The target is an Mbeg1-like protein from Neisseria sp.

Target sequence: MRELNKQDFALLSAHVYGDMDGKLVLNKNREIDLNGITYRVVKQSENKVNGYFGAIYQRLDTKDLITVHRGSQDIADVKTDMLMARDHINRQYKDAEELTNYAISLTESSNPQFKNARIYQTGHSLGGSVAELCGNNFNQQTHTFNAFGAANLKEAKPNPYAAQLITNHRMGGDFVAAGAPHLGKEIVYAKPEEIQLLKNGGYGNGNPKDNKLFLDSDNFFYPTPVPMV

Starting binder: MKYNIKIKGNIITADVRKRDFDFDDDGDVRFRVYPEDADPDDDDDYEDYTVPVEEVKELIIITVEDNLKIIIKLKEK

Backbone model:
């Protein structure tokens, strides 16, 4: 039985969008096959007032639980307005906290289906920001995708282990993920054409007064140039 | 923190400070590496590297606080 990788968490984070309109998820007989792993949803949580949705997926081979968070689907202004994004995440955190506590209660029960199962956190975009908070605050392994950074949110607690627990995956062209600092580590994946977007978003030299960082490209390029004849 | 560079095949891996990483106007990837055995009395005990953007297949940057791990996958010849 293989460990979950980046692609597995990305597929779960996407799946929670596709099946959320009341059809998915608490069908206990419904198996969900993603990237060669079979899951069943064991709990869902929806708050129609604040737009929170989350679900606990159970991996059937290892019994592990993956808590997957989704924010409101169609709030484009929230995604592009950093103050509105912060307020949205803060309001939804209580629902995410309750769902995470439910997952913990399952693993602490006498039910052999859930006892001692590992718990993971994941989510995309604003749901990823909520996952970042939950992983940080409950010491759970977390993978997020293009999440708004949660490090400065009021609900973020100090955690010296955040960098070992939380991995925030960011595509080089994603504007939302560049908007705030993350809990844990950030991994940026960039094609050459996305490098200019990273630079324009402020990625790179973080000290604008230090113009002394000088790199002479022609003297240090790898691989070594073909010798001159 | 230990800063270094490793080159194996078409993959460049470097551990650098965030402030020692930049893109130039053409999008070339630039970074400065201070070797582990750097002389503390020598402010210039470092090596500068530039990878032209036209040589890059994919760039991966792992950020933890003020430190980066950079993985540059070069195009095959």
């Amino acid at each position: 039985m293989r460990e979950l990788n980046k692609q597995d968490f990305a597929l779960l984070s996407a799946h929670v969008y596709g099946d959320m309109d009341g059809k998915l998820v608490l069908n206990k007989n419904r198996e969900i096959d993603l990237n060669g792993i079979t899951y069943r949803v064991v709990k869902q949580s929806e708050n129609k007032v604040n737009g929170y949705f989350g679900a606990i997926y159970q991996r059937l081979d290892t019994k592990d639980l993956i808590t997957v968070h989704r924010g409101s689907q169609d709030i484009a202004d929230v995604k592009t307005d950093m103050l509105m994004a912060r307020d949205h995440i803060n309001r939804q955190y209580k629902d995410a906290e309750e769902l995470t506590n439910y997952a913990i209660s399952l693993t602490e029960s006498s039910n052999p289906q859930f006892k001692n199962a590992r718990i993971y956190q994941t989510g995309h975009s604003l749901g990823g920001s909520v996952a970042e908070l939950c992983g940080n605050n409950f010491n759970q392994q977390t993978h997020t995708f293009n999440a708004f950074g949660a490090a400065n949110l009021k609900e973020a607690k100090p955690n010296p282990y955040a960098a070992q627990l939380i991995t925030n995956h960011r595509m080089g062209g994603d504007f939302v993920a560049a908007g705030a600092p993350h809990l844990g580590k950030e991994i940026v994946y960039a094609k050459p054409e996305e490098i200019q977007l990273l630079k324009n978003g402020g990625y790179g030299n973080g000290n604008p007064k230090d113009n002394k960082l000088f790199l002479d490209s022609d003297n240090f390029f790898y691989p070594t140039p073909v010798p001159m004849v | 923190m230990k800063y270094n560079i490793k080159i194996k095949g078409n993959i460049i891996t470097a551990d650098v400070r965030k402030r020692d990483f930049d893109f130039d106007d053409d999008g070339d990837v630039r970074f400065r590496v201070y070797p582990e055995d750097a002389d503390p009395d020598d402010d210039d005990d470092y090596e500068d590297y530039t990878v032209p953007v036209e040589e890059v297949k994919e760039l991966i940057i792992i950020t933890v606080e003020d430190n980066l791990k950079i993985i540059i996958k070069l195009k095959e010849k």

All structures and outcomes here were computed, not measured, with each effect judged by comparing the scores of predicted interfaces.

## Step 1: I7M

I7M left predicted binding about the same and was not kept. Ile7, in the binder's first strand, had no steady contact with the target. The longer methionine only grazed target Thr224 and Val226, apparently too lightly to matter.

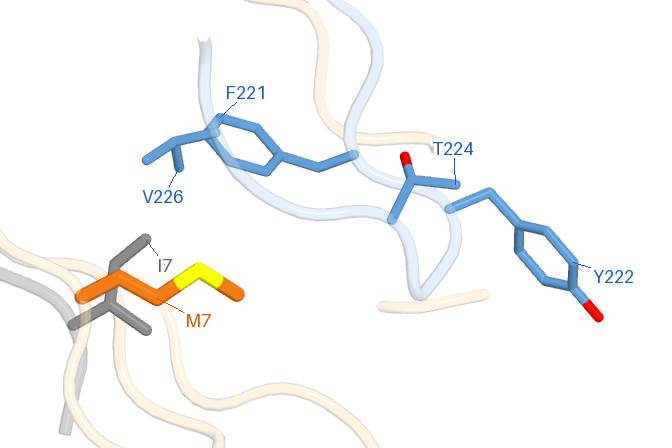
I7M near target Phe221, Tyr222, Thr224 and Val226, with the old side chain gray, the new one orange and target residues blue. Each close-up shows one of several predicted models, with close polar atoms joined by dashes; the discussion ignores those that don't recur across predictions.

## Step 2: E47V

With E47V, the design was level by the score, so the starting binder remained the running best. This swap in strand 5 removed a negative charge, but neither glutamate nor valine engaged the target.

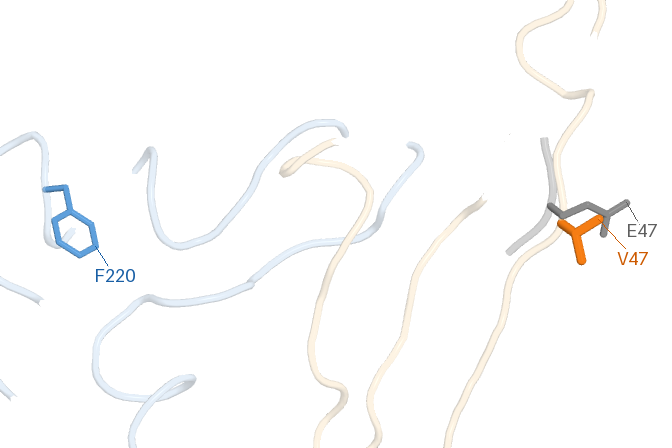
E47V with target Phe220.

## Step 3: K73H

K73H was predicted to stabilize the complex and became the running best. Neither lysine nor histidine at this strand 7 position made steady contact with the target. Elsewhere, binder Thr50 came to rest against target Phe220, so the benefit may have been indirect.

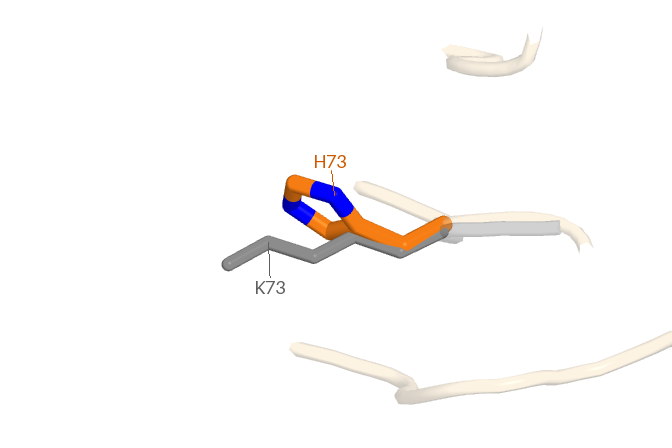
K73H, with no target residue close enough to draw.

## Step 4: I62Y

Predicted binding was weaker with I62Y, which was dropped. Ile62, in binder strand 6, lay against target Ile187. Tyrosine kept that contact, but the pose shifted, separating binder Arg30 from target Phe214 and binder Thr50 from target Phe220. The larger ring may have fitted less well against the target's strand than a compact, branched side chain.

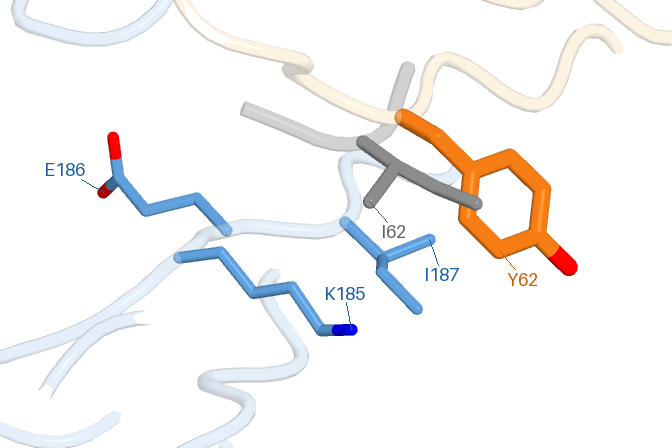
I62Y with target Lys185, Glu186 and Ile187.

## Step 5: R30F

R30F was neutral by the score and was not carried forward. Arg30, in binder strand 4, had leaned on target Phe214, yet phenylalanine found no steady partner. The pose shifted, also breaking the salt bridge from binder Asp25 to target Lys199 and the contact of binder Thr50 with target Phe220. None of these three interactions seemed essential.

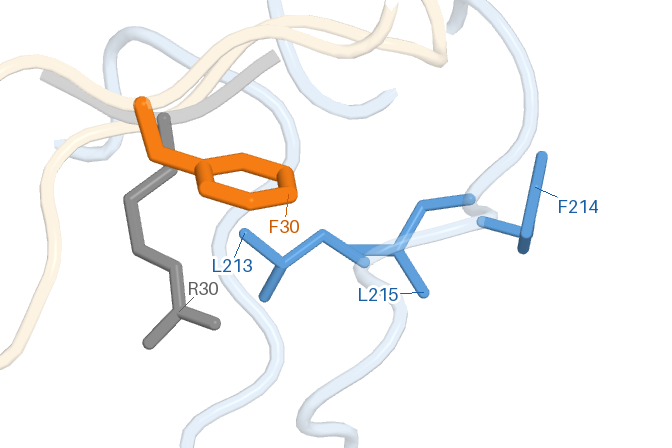
R30F with target Leu213, Phe214 and Leu215.

## Step 6: Y46H

Y46H made no appreciable difference to predicted binding, and the running best stood. Neither ring at this binder loop position touched the target consistently, which fits the flat result.

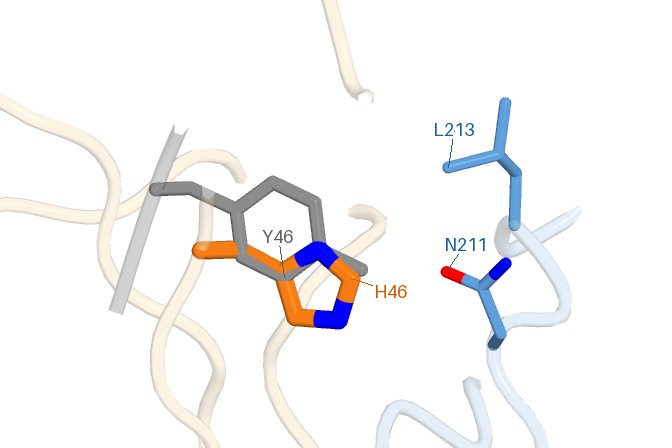
Y46H with target Asn211 and Leu213.

## Step 7: L59R

The L59R variant was expected to be a far weaker binder and was discarded. Leu59, in binder strand 6, had formed a backbone hydrogen bond with target Ala190 while its side chain nestled against target Ile195. With arginine, the binder took a different pose and position 59 lost both contacts. A long, charged side chain was probably a poor match for this hydrophobic spot, enough to undo the backbone pairing too.

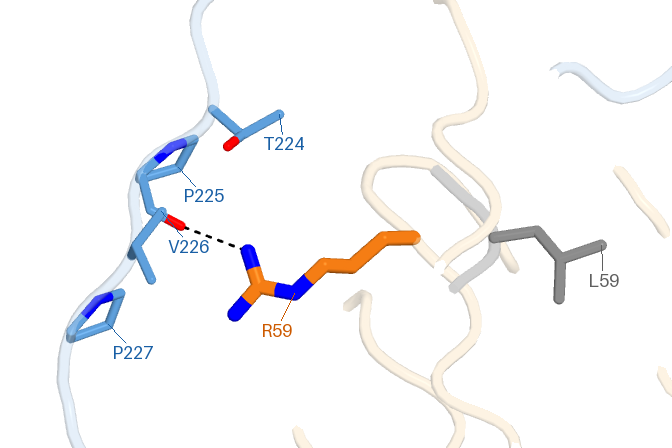
L59R with target Thr224, Pro225, Val226 and Pro227, the old binder laid onto the new pose.

## Step 8: D20V

D20V was predicted to leave the complex about as stable, so it was not kept. Asp20, in a binder loop, had only brushed target Asn205 and Phe214. Valine made a firmer nonpolar contact with Phe214, but the pose moved and binder Arg30 and Thr50 lost touch with target Phe214 and Phe220, respectively. The gain and losses may have cancelled.

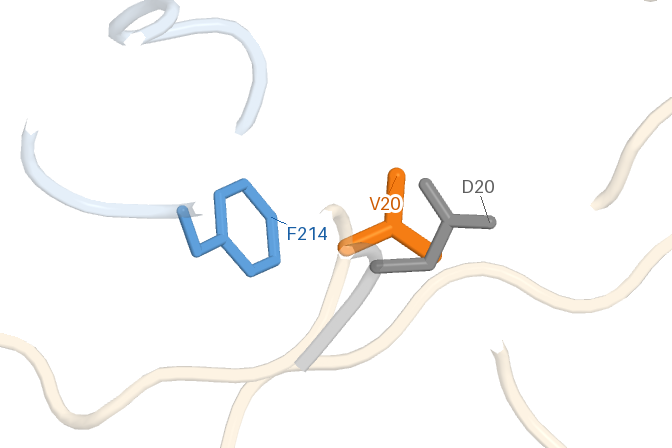
D20V with target Phe214, the old binder laid onto the new pose.

## Step 9: T63N

Predicted binding was stronger with T63N, which joined K73H in the running best. Threonine and asparagine at this strand 6 position made the same backbone hydrogen bond with target Glu186. Asparagine offers a polar amide with slightly longer reach, but the contacts at this step did not explain the gain.

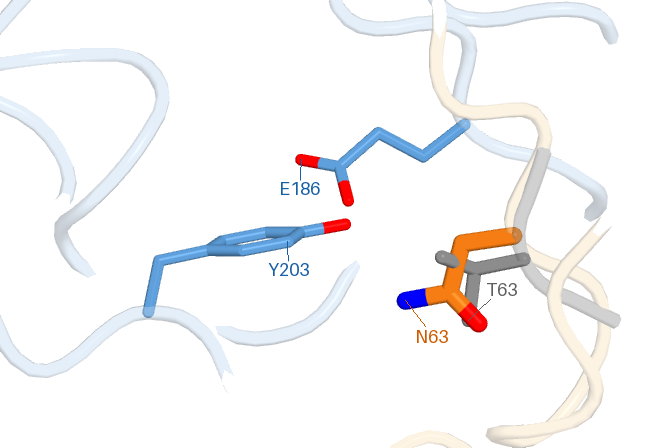
T63N with target Glu186 and Tyr203.

## Step 10: Y3R

Y3R was superior by the score and was added to the running best. Position 3, in a loop near the binder's N-terminus, had no steady target contact before or after. However, binder Asp22 gained a hydrogen bond to the backbone of target Asn205, suggesting that the mutation indirectly improved how the binder met that loop.

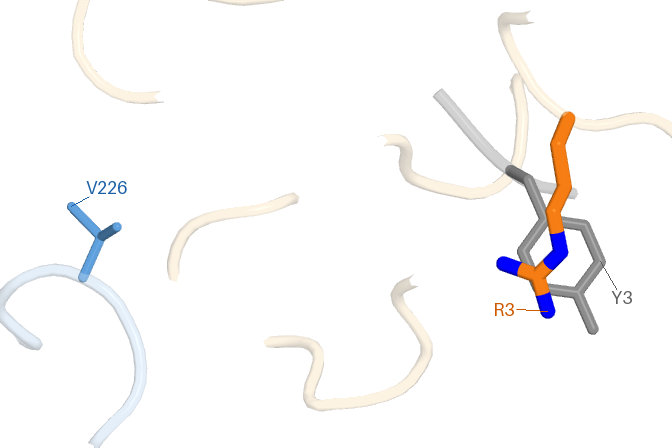
Y3R with target Val226.

## Step 11: D15F

D15F was predicted to destabilize the complex greatly and was rejected. Neither aspartate nor phenylalanine at this strand 2 position engaged the target, but the pose shifted. Binder Lys18 lost its hydrogen bond to the backbone of target Gly202 and its contact with Tyr203, and binder Asp22 let go of the target's Asn205 backbone. The bulky, nonpolar ring may have disturbed the nearby binder loop that carries Lys18.

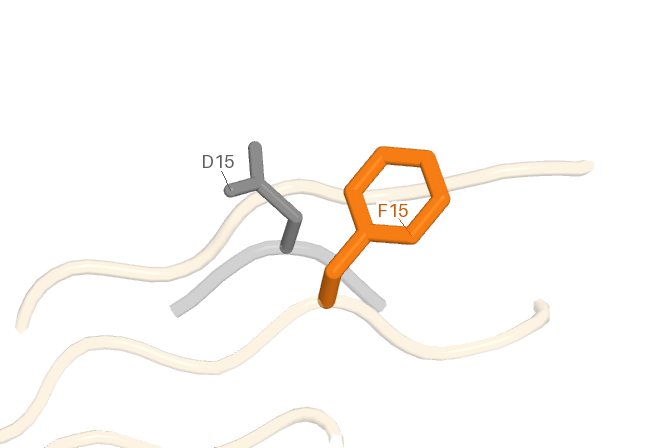
D15F, with no target residue close enough to draw.

## Step 12: D22K

D22K was inferior by the score, leaving the running best unchanged. Asp22, in binder strand 3, had hydrogen-bonded to target Asn211 and the Asn205 backbone while lying against Asn205 and Phe214. Lysine, longer and unable to accept hydrogen bonds through its side chain, touched only target Gly206.

In the shifted pose, binder Phe23 traded its backbone hydrogen bond to target Lys199 for one with Gly204, and binder Leu59 gained contact with target Ile195. Binder Lys18 lost target Gly202 and Tyr203. The new contacts apparently could not replace the polar network.

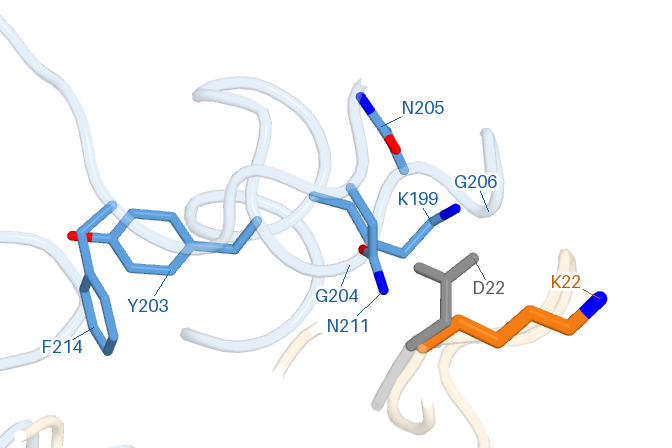
D22K with target Lys199, Tyr203, Gly204, Asn205, Gly206, Asn211 and Phe214.

## Step 13: L68A

The L68A variant was expected to be a weaker binder and was set aside. Leu68, in binder strand 7, had rested on target Tyr203, which alanine was too short to reach. The pose shifted, and binder Lys18 lost target Gly202 and Tyr203, while binder Asp22 lost its bond to the target's Asn205 backbone.

Binder Phe21, Leu59 and Asn63 gained interactions with target Asn205, Ile195 and Glu186, respectively. These did not compensate, suggesting that covering Tyr203 mattered more.

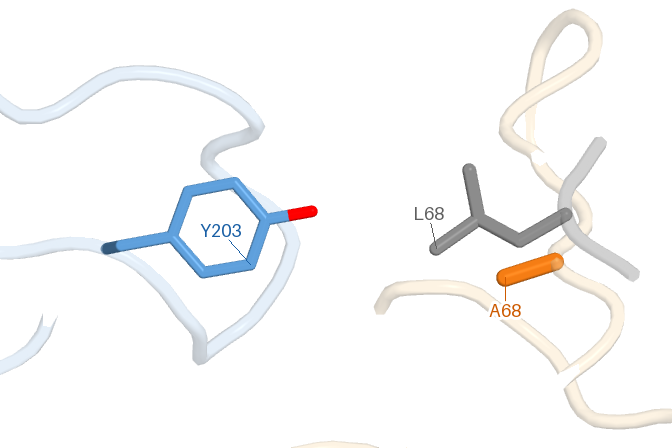
L68A with target Tyr203.

## Step 14: Y49I

Y49I was predicted to destabilize the complex and was not kept. Neither side chain at this strand 5 position made steady target contact. The pose nonetheless moved, costing binder Lys18 its hold on target Gly202 and Tyr203, and binder Phe23 its backbone bond to target Lys199. Binder Asn63 gained a hydrogen bond to target Glu186. The tyrosine may have supported the binder's own shape.

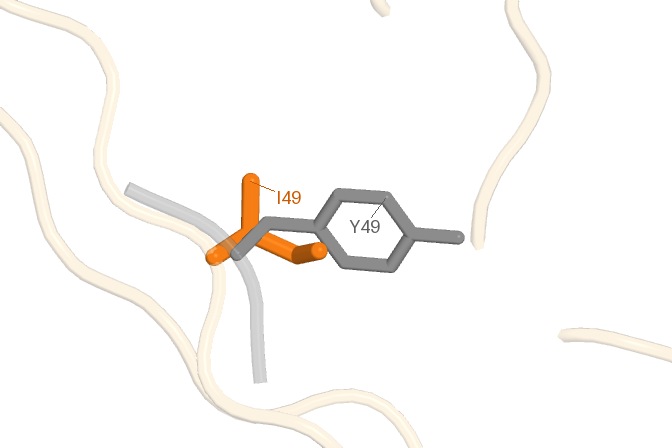
Y49I, with no target residue close enough to draw.

## Step 15: K57Y

With K57Y, predicted binding was weaker, and the running best stood. Lys57, in binder strand 6, had only skimmed target Lys191 and Pro192. Tyrosine formed a hydrogen bond to Lys191 and removed a positive charge beside it. Both changes look favorable, so the contacts did not account for the loss.

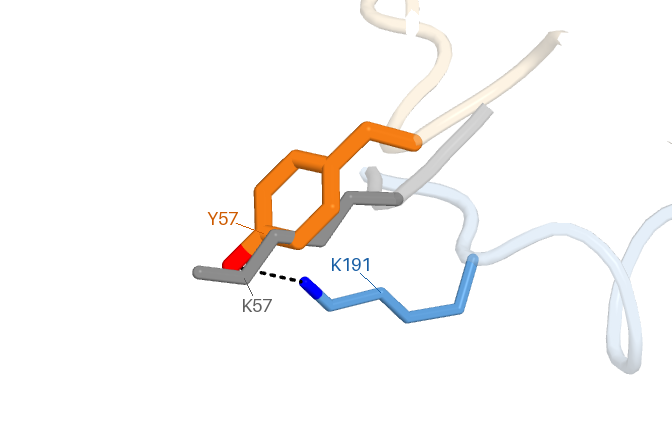
K57Y with target Lys191.

## Step 16: E58A

E58A was inferior by the score and was dropped. Glu58, in binder strand 6, had lightly touched target Tyr189 and Ala190, whereas alanine grazed only Ala190. As the pose shifted, binder Asp22 gained contact with target Gly206 but lost its bond to the Asn205 backbone, and binder Asn63 left target Tyr203. Alanine's low preference for strands may have loosened this edge of the binder.

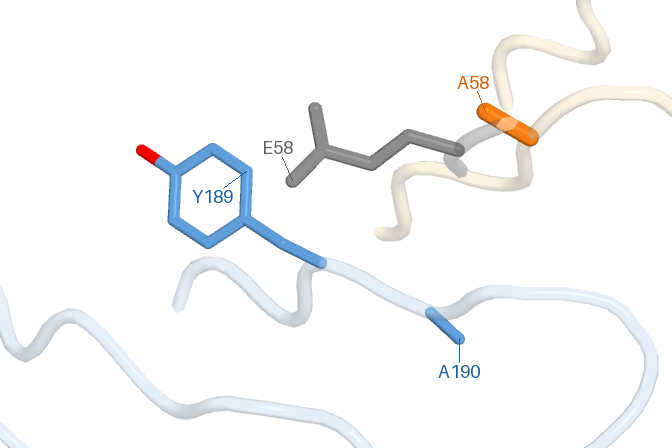
E58A with target Tyr189 and Ala190.

## The final design

The best design carried Y3R/T63N/K73H and was expected to be a far stronger binder than the start, with a confidently predicted interface.

Final binder: MKRNIKIKGNIITADVRKRDFDFDDDGDVRFRVYPEDADPDDDDDYEDYTVPVEEVKELIIINVEDNLKIIIHLKEK

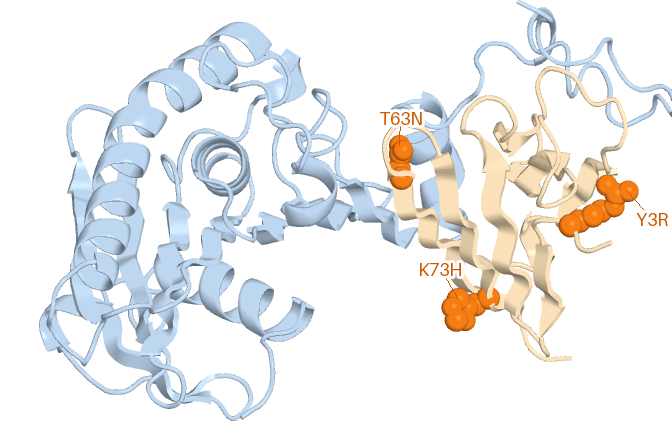
The final complex, with the target pale blue, the binder pale orange and the side chains that differ from the start as orange spheres.

## What this target wants

The predictions favored a binder strand paired with the target's own, through backbone hydrogen bonds from binder Leu59, Ile61 and Asn63 to target Ala190, Val188 and Glu186. Nonpolar side chains lined this pairing: binder Ile60, Ile62 and Val64 met target Tyr189, Ile187 and Lys185, while binder Val53 and Val56 covered target Pro192. Leucine outdid arginine at binder position 59, and isoleucine outdid tyrosine at 62.

Target Tyr203 was a second focus, surrounded by binder Lys18, Phe23, Ile61, Asn63 and Leu68. Position 68 favored a hydrophobic side chain long enough to reach it, and position 63 favored asparagine, which hydrogen-bonded to it in the final model. Phe23, never mutated, also laid its ring against target Ile195, Leu198 and Lys199. The target's neighboring loop suited polar partners, with binder Lys18 bonding to Gly202 and the short, acidic Asp22 to Asn205 and Asn211.

The predictions argued against a positive charge at binder position 22 or 59, an aromatic ring at 15, 57 or 62, and trimming Tyr49, Glu58 or Leu68. Positions without steady target contact deserved care as well: Arg3 and His73 improved predicted binding, whereas Phe15 and Ile49 weakened it.